User: The target is the FCD domain-containing protein from Corynebacterium argentoratense.

Target sequence: MSKIYGLLAAEAAINKTQEDVDLIKSANIRFIEAPTGRSKQIADGEFHQSIFKAAASPALTDAVLFLEKRVSLSAPEHPWGGANVHEDLEARAASDHSRLVELIEKGDANTASNVAERDVLLDLEVIHRARIAAEIRPVKAD

Starting nanobody sequence: QVQLVESGGGLVQAEGSLRLSCLVSGDVSNVLWMGWYRQAPGKQREFVARITITGGIRYADSVRGRFTISKDNSKKTLYLQMGSLQPEDTAVYYCRLVSSDDYWGQGTQVTVSS

Modelled complex:
Amino acid sequence: MSKIYGLLAAEAAINKTQEDVDLIKSANIRFIEAPTGRSKQIADGEFHQSIFKAAASPALTDAVLFLEKRVSLSAPEHPWGGANVHEDLEARAASDHSRLVELIEKGDANTASNVAERDVLLDLEVIHRARIAAEIRPVKAD
Amino acid sequence: QVQLVESGGGLVQAEGSLRLSCLVSGDVSNVLWMGWYRQAPGKQREFVARITITGGIRYADSVRGRFTISKDNSKKTLYLQMGSLQPEDTAVYYCRLVSSDDYWGQGTQVTVSS
Repeated sequence: MSKIYGLLAAEAAINKTQEDVDLIKSANIRFIEAPTGRSKQIADGEFHQSIFKAAASPALTDAVLFLEKRVSLSAPEHPWGGANVHEDLEARAASDHSRLVELIEKGDANTASNVAERDVLLDLEVIHRARIAAEIRPVKAD
Repeated sequence: QVQLVESGGGLVQAEGSLRLSCLVSGDVSNVLWMGWYRQAPGKQREFVARITITGGIRYADSVRGRFTISKDNSKKTLYLQMGSLQPEDTAVYYCRLVSSDDYWGQGTQVTVSS
């Protein structure tokens, strides 16, 4: 799955318009400003979706969205900024997002792909920490 | 080359106040936020406060109501006003600047005596 995100970031670097770049920058600002919890998780997803739009690759975008649903990468409620998310992880994500925007804007497809893969791995670390916290404080099964 | 230089640390008695400053030298574009962290001996570095590019502020629970973060963009300086200081606030305080790169200062010692 991280490889597909890398491919989408590379395609975004090749295919972006200035409007696309502006939208990606705006989405990163919304991620930084979002409150912790669900709002931060939604803002992170919107940042990635803005890159998918710039990639202009509907089939590849559909594939990654399908895989996200089937792999069940969603964490317990509010993985970002909950009791189990350290402020340092949020800062690292923001820095990676900003680096990715710069690389897409420059058209550096190869480096953009590598940074996008790292960004997804950071998201997985956030989800993993949220799952560990949920095991300590189990949620009712429904 | 970007450098962060902290100042204003020192020895202060409990219930006292200090104001930390962090001067940003060099050119940095697209600053996302700046913040303060601290590290007591034998402990991990911990978050204290941060302020975002649009002025959004967040504090650690342990300092909320006692510390105030602010910035002066014209002076390229981040501040931390620390009030009601307690011995547990003793640490090296670090300035952090987050952009596409992640910058740290060298730290300034704050020592709170009882």

All structures and binding changes here are computed predictions, not laboratory measurements.

Numbering sequentially along each chain, the first trial swaps the binder's R to L at position 50 and G to R at 56 in CDR2, plus S to H at 99 in CDR3. What happens?

Reply: Predicted affinity decreases, so the starting design remains the incumbent, the best so far. Originally, binder R50 grazes target I32 and E90, G56 grazes target E33, and S99 makes a backbone hydrogen bond to target S95. The variant cannot be placed reliably, and no single swap can be blamed.

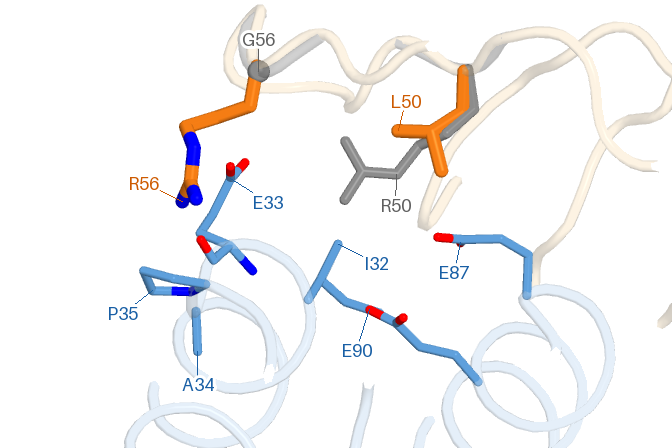
G to R at 56 and R to L at 50 are overlaid on the earlier pose, with old side chains gray, new ones orange, and target residues including I32, E33 and E90 blue. Only one of the repeated predictions is pictured each time, with dashes for its possible hydrogen bonds; the text counts only contacts that most of the models share.

User: What about T to K at position 54, in CDR2?

Reply: Predicted affinity increases, and K54 joins the incumbent. The threonine packs against target E33 and hydrogen-bonds to it. Lysine still packs there, makes a backbone hydrogen bond to E33, and also reaches target I29. Its longer chain probably helps by covering that hydrophobic residue, and its charge may suit the nearby glutamate.

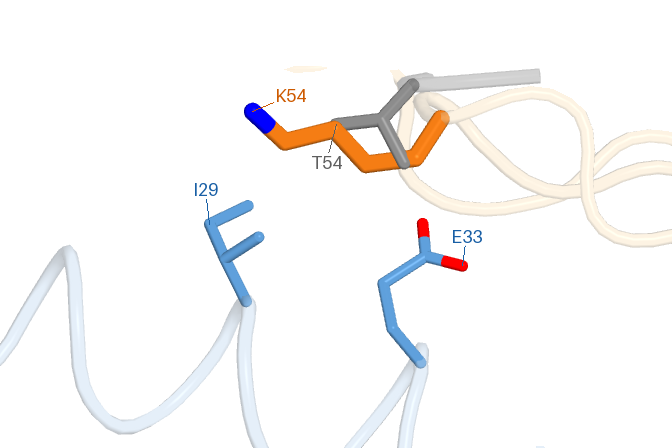
T to K at position 54 is shown with target I29 and E33.

User: How does D to T at position 101, in CDR3, fare?

Reply: It decreases predicted affinity, so the binder keeps D101. The aspartate forms a salt bridge with target R99, whereas neutral threonine only brushes target S95. Binder V98 also loses its packing against target A91. Either loss could contribute.

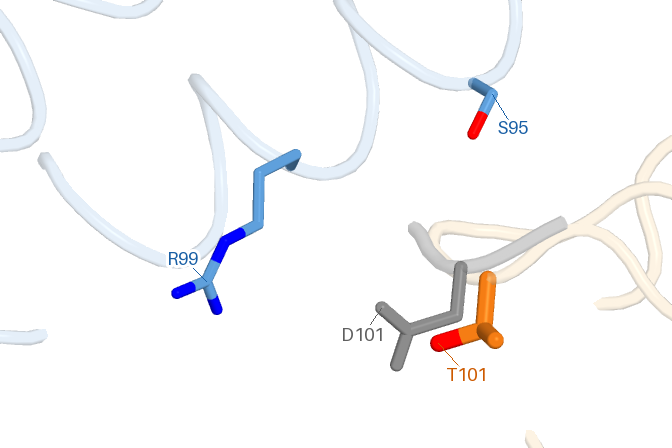
D to T at position 101 appears beside target S95 and R99.

User: And L to A at position 32, in CDR1?

Reply: Predicted affinity increases greatly, making this the incumbent. Leucine rests against target A94, while alanine rests against target I32. Binder N30 gains packing and hydrogen bonds with target S98, although binder S100 gives up its packing there and its backbone bond to target S95. The smaller side chain plausibly lets CDR1 settle closer to the helical surface.

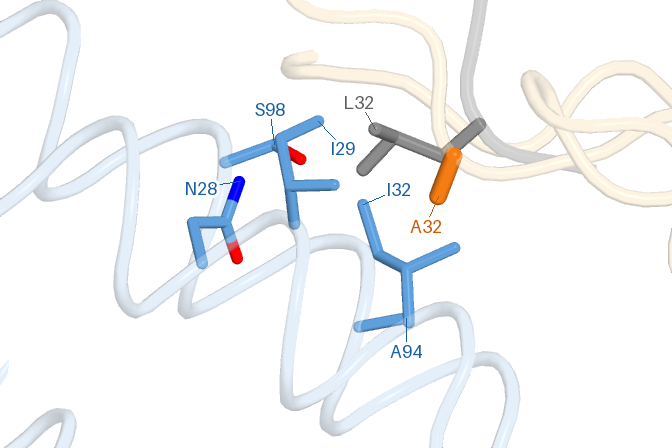
L to A at position 32 is shown among target residues including I32, A94 and S98.

User: What does R to Y at position 58, in CDR2, do?

Reply: Predicted affinity is essentially unchanged, and R58 stays. Arginine forms salt bridges with target E87 and E90, while tyrosine merely skims target E33, A34 and P35. However, binder Y37 gains packing and a hydrogen bond with E87, and binder R50 gains a salt bridge to it. These neighbours may compensate.

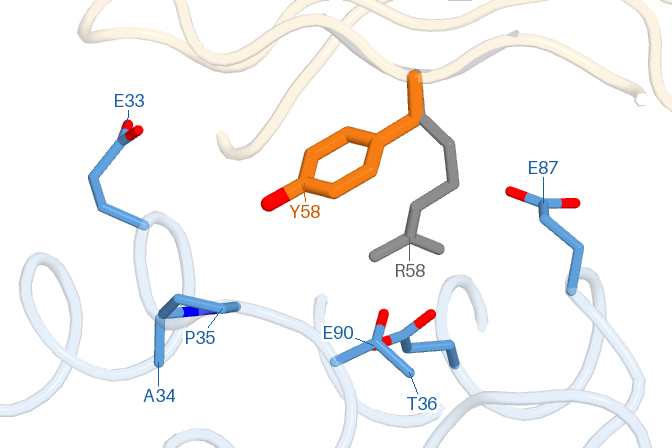
R to Y at position 58 is drawn with target E33 through T36, E87 and E90.

User: Suppose the swap is V to M at position 98, in CDR3?

Reply: A large decrease in predicted affinity follows, and valine is retained. Binder V98 nestles against target A91, A94 and S95, but the methionine variant has no dependable pose. Such small target residues let the binder approach the helix closely, which may leave no room for a longer side chain.

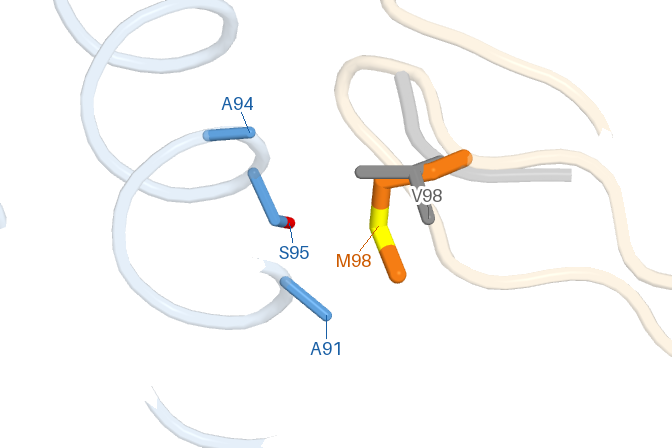
V to M at position 98 is shown with target A91, A94 and S95.

User: What comes of N to S at position 30, in CDR1?

Reply: Predicted affinity decreases, so the incumbent stands. Asparagine packs against target S98 and makes hydrogen bonds involving both residues' backbones. Serine instead packs and hydrogen-bonds with target E102, which also gains a bond from binder S29, and binder S100 rearranges its contacts. The new bonds apparently fail to replace the hold on S98.

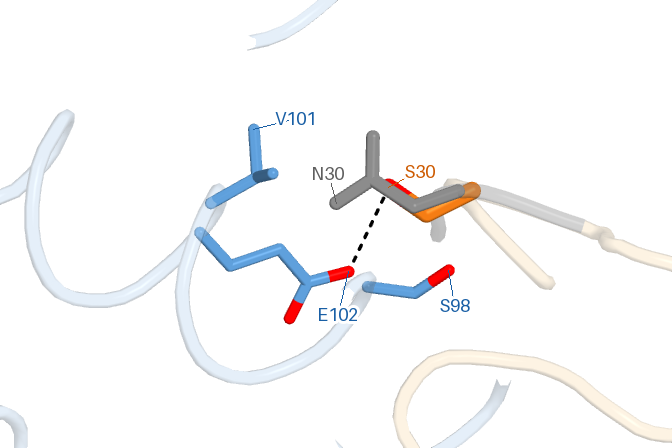
N to S at position 30 appears with target S98, V101 and E102.

User: How about R to K at position 96, in CDR3?

Reply: Predicted affinity decreases sharply, and the swap is dropped. Arginine's salt bridge with target D88 disappears, leaving lysine in faint contact with target A91. Binder N30 also loses its bond to the backbone of target S98, and binder V98 its packing on target A94. Positive charge alone seems insufficient without arginine's reach and broad guanidinium group.

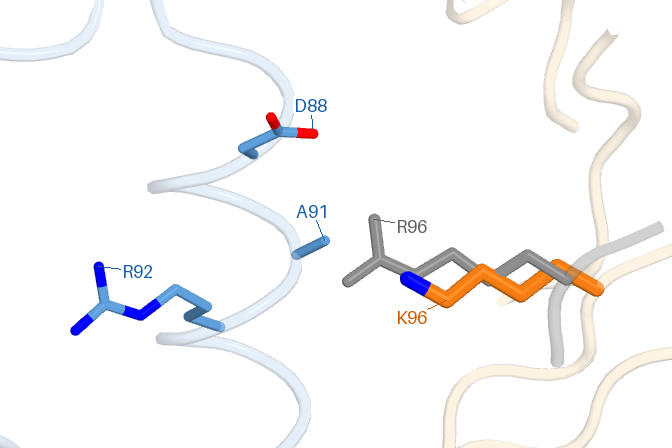
R to K at position 96 is shown near target D88, A91 and R92.

User: This trial combines T to N at position 52 in CDR2 with R to I at 96 and S to L at 99 in CDR3. What is the result?

Reply: Together they greatly decrease predicted affinity, and none is kept. In the incumbent, T52 packs against target I32 and E33 and hydrogen-bonds to E33, R96 pairs with target D88, and S99 has its backbone bond to target S95. No trustworthy pose emerges for the variant. Removing the arginine is a reasonable suspect given the lysine result, but this trial cannot separate the swaps.

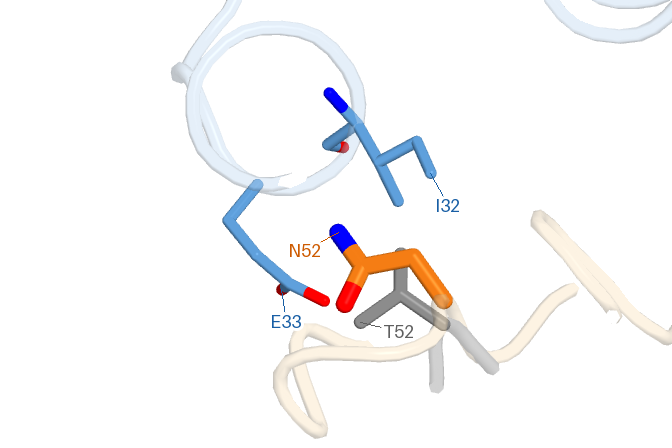
T to N at position 52 is overlaid on the earlier pose beside target I32 and E33.

User: What about G to S at position 56 in CDR2, with S to D at 99 and D to S at 102 in CDR3?

Reply: Predicted affinity decreases steeply, leaving the incumbent in place. Binder S56 gains a hydrogen bond to target E33, D99 preserves the backbone bond to target S95, and position 102 still only grazes S95. Elsewhere, binder R58 and S100 gain packing, but N30 loses its packing and hydrogen bonds with target S98. That indirect loss may matter, though which swap causes it is unclear.

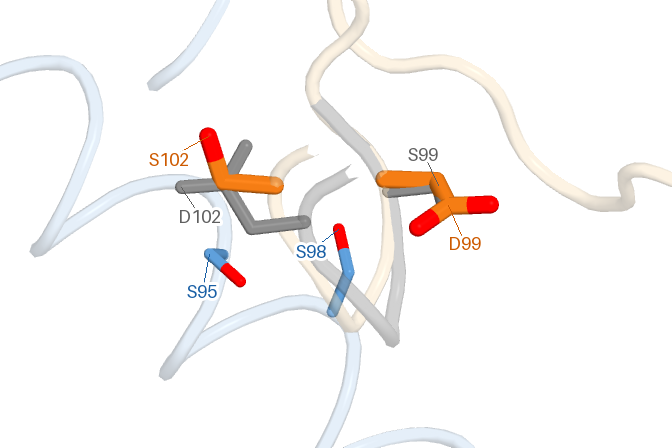
S to D at 99 and D to S at 102 are drawn with target S95 and S98.

User: And I to V at position 53, in CDR2?

Reply: There is no appreciable change in predicted affinity, so the incumbent keeps I53. Both side chains only skirt target I29, I32 and E33, which probably explains why trimming a carbon matters so little.

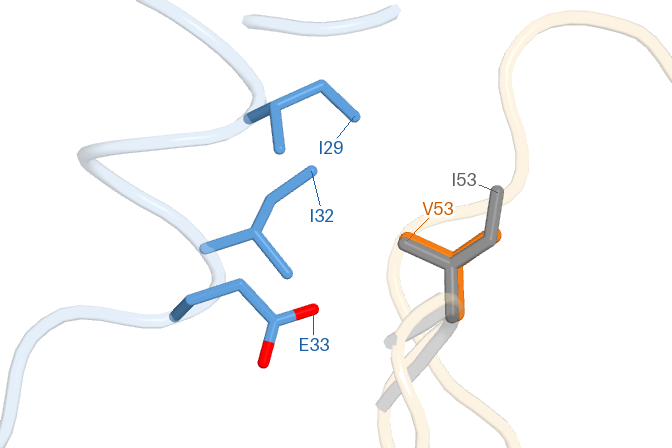
I to V at position 53 appears with target I29, I32 and E33.

User: What happens with T to H at position 52, in CDR2?

Reply: Predicted affinity decreases greatly, and T52 stays. Threonine offers a methyl group and a hydroxyl, a good match for packing against target I32 while hydrogen-bonding to target E33. The histidine ring may be too bulky here, although the variant's placement is too uncertain to show that.

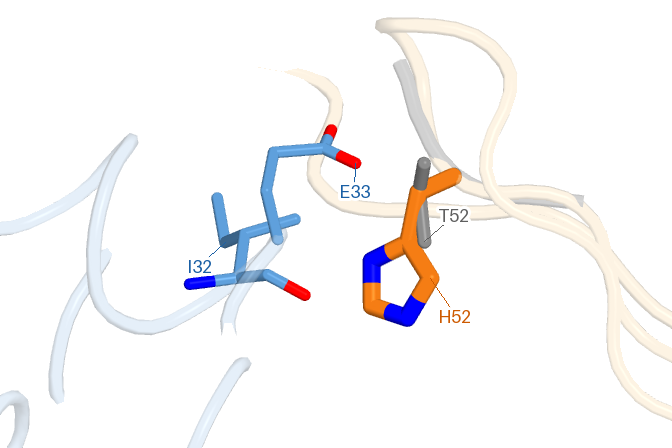
T to H at position 52 is laid onto the earlier pose with target I32 and E33.

User: How does S to F at position 100, in CDR3, turn out?

Reply: It brings a large decrease in predicted affinity and is discarded. Serine packs against target R99 and hydrogen-bonds to target E102 and the backbone of target S98. Phenylalanine packs against R99 and E102, exchanging those bonds for backbone bonds to target S95 and R99. Binder N30 also loses its bond to the S98 backbone, and binder V98 its packing on target A94, suggesting that the ring displaces neighbouring contacts.

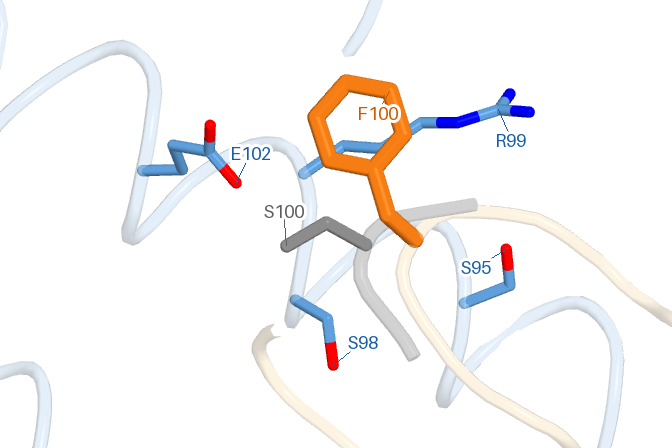
S to F at position 100 is shown with target S95, S98, R99 and E102.

User: What follows from N to Y at position 30, I to V at 53 and D to G at 101, one in each CDR?

Reply: Predicted affinity increases, and all three enter the incumbent. Tyrosine keeps packing and a backbone bond with target S98, adds packing against target K25, V101 and E102, and hydrogen-bonds to target E105. Binder S100 trades its bond to S98 for packing.

Binder positions 53 and 101 are marginal before and after, since D101 by now lacks its earlier salt bridge. Tyrosine's broad ring and hydroxyl are the likeliest source of the gain, but the trial does not isolate them.

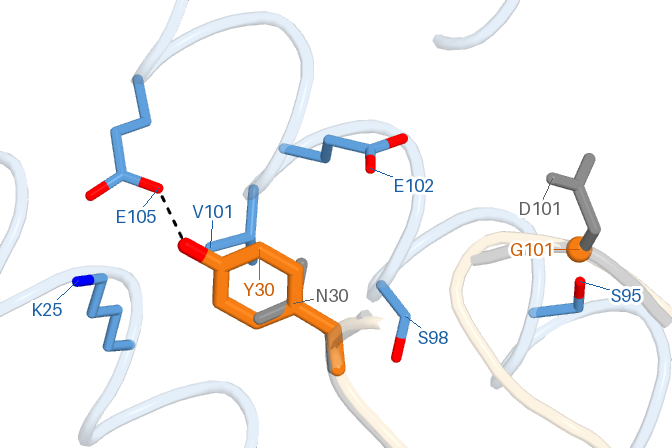
N to Y at 30 and D to G at 101 appear with target K25, S95, S98, V101, E102 and E105.

User: What about Y to N at position 30, K to T at 54 and S to P at 100, again across the CDRs?

Reply: Predicted affinity decreases sharply, so the incumbent holds. Binder N30 only brushes target S98 and E102, and T54 bonds to target E33 but no longer reaches I29. P100 retains packing on target S98, R99 and E102 and adds a backbone bond to target S95. Undoing earlier swaps plausibly costs contact area, and proline may constrain the loop, but their shares are unknown.

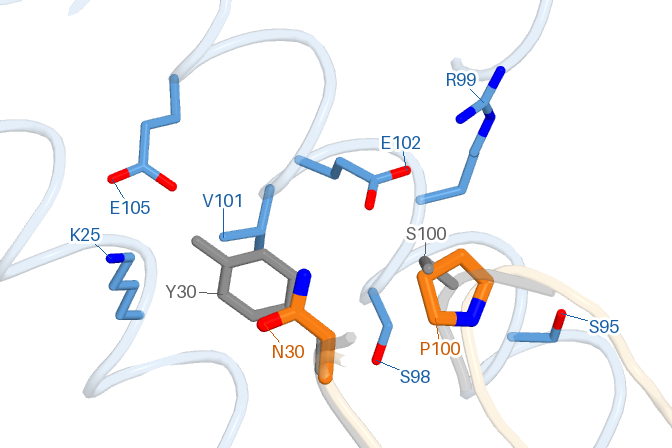
S to P at 100 and Y to N at 30 are drawn with target residues including S95, S98, R99 and E102.

User: And Y to W at position 30, in CDR1?

Reply: This swap decreases predicted affinity, and Y30 remains. Tryptophan packs against target I32 and S98, giving up tyrosine's hydrogen bonds and its packing on target K25, V101 and E102. Binder W33 also loses packing on target E90 and A94, as does binder S100 on E102. Tyrosine's shape and hydroxyl seem to matter more than aromatic size.

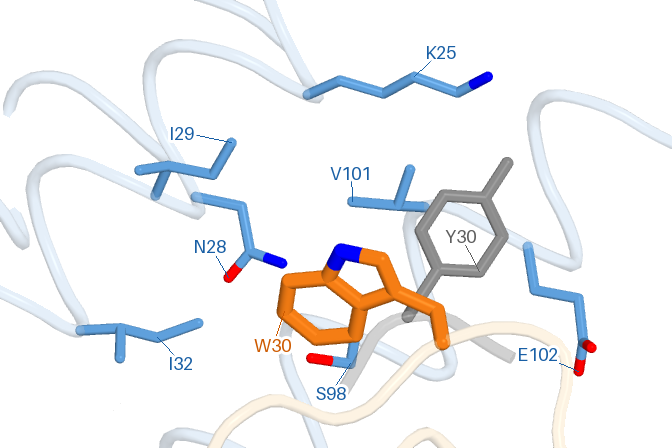
Y to W at position 30 is shown among target residues including K25, I32, S98 and E102.

User: What does G to S at position 56, in CDR2, do alone?

Reply: Predicted affinity stays about level, and G56 is retained. Serine turns a glancing contact with target E33 into a hydrogen bond, perhaps gaining only as much as it costs to displace water. This hints that the CDR3 swaps drove the decrease in the earlier combination containing S56, although the incumbent has since changed.

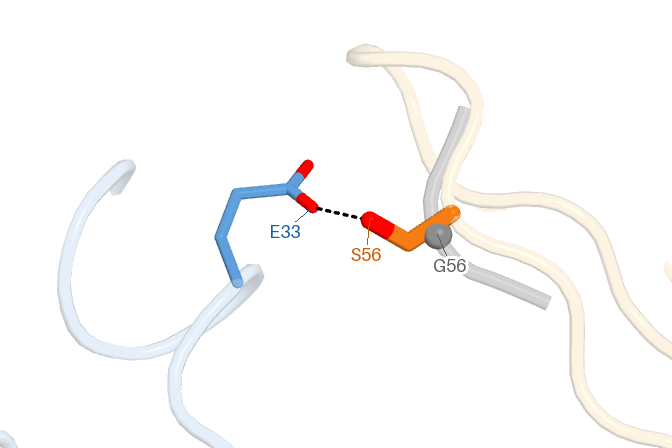
G to S at position 56 appears beside target E33.

User: Which design is best overall, and what does this target want from a binder?

Reply: The best design is: QVQLVESGGGLVQAEGSLRLSCLVSGDVSYVAWMGWYRQAPGKQREFVARITVKGGIRYADSVRGRFTISKDNSKKTLYLQMGSLQPEDTAVYYCRLVSSGDYWGQGTQVTVSS

It carries N to Y at position 30, L to A at 32, I to V at 53, T to K at 54 and D to G at 101. Predicted affinity increases greatly over the start, and the interface is modelled with confidence.

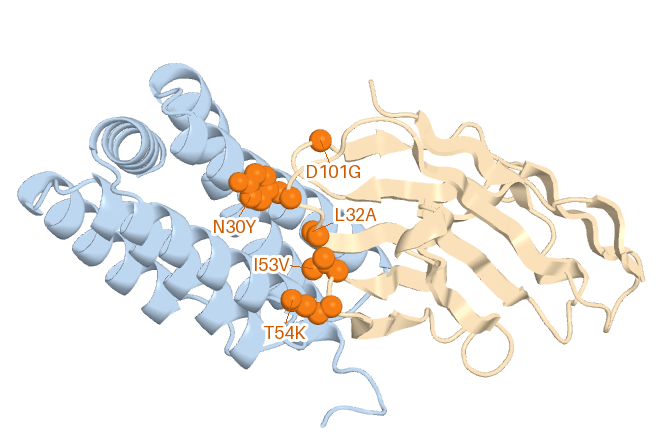
The whole final complex shows the target in pale blue and the binder in pale orange, with side chains that differ from the start as orange spheres.

The predictions favor compact binder residues against the target's helices: A32 on target I32, T52 on target I32 and E33, V98 on target A91, A94 and S95, and S100 along target S98, R99 and E102. Longer side chains suit places with a partner to reach: R96 for the salt bridge to target D88, K54 for target I29 and E33, and probably Y30 for the patch around target V101 and E105.

Binder W33 and F47 supply aromatic packing, though neither is varied, and S99 supplies a backbone bond to target S95. Binder positions 53, 56 and 58 tolerate the single swaps tried. The predictions argue against extra bulk at binder positions 32, 52, 98 and 100, serine or tryptophan at 30, and replacing R96, even with lysine.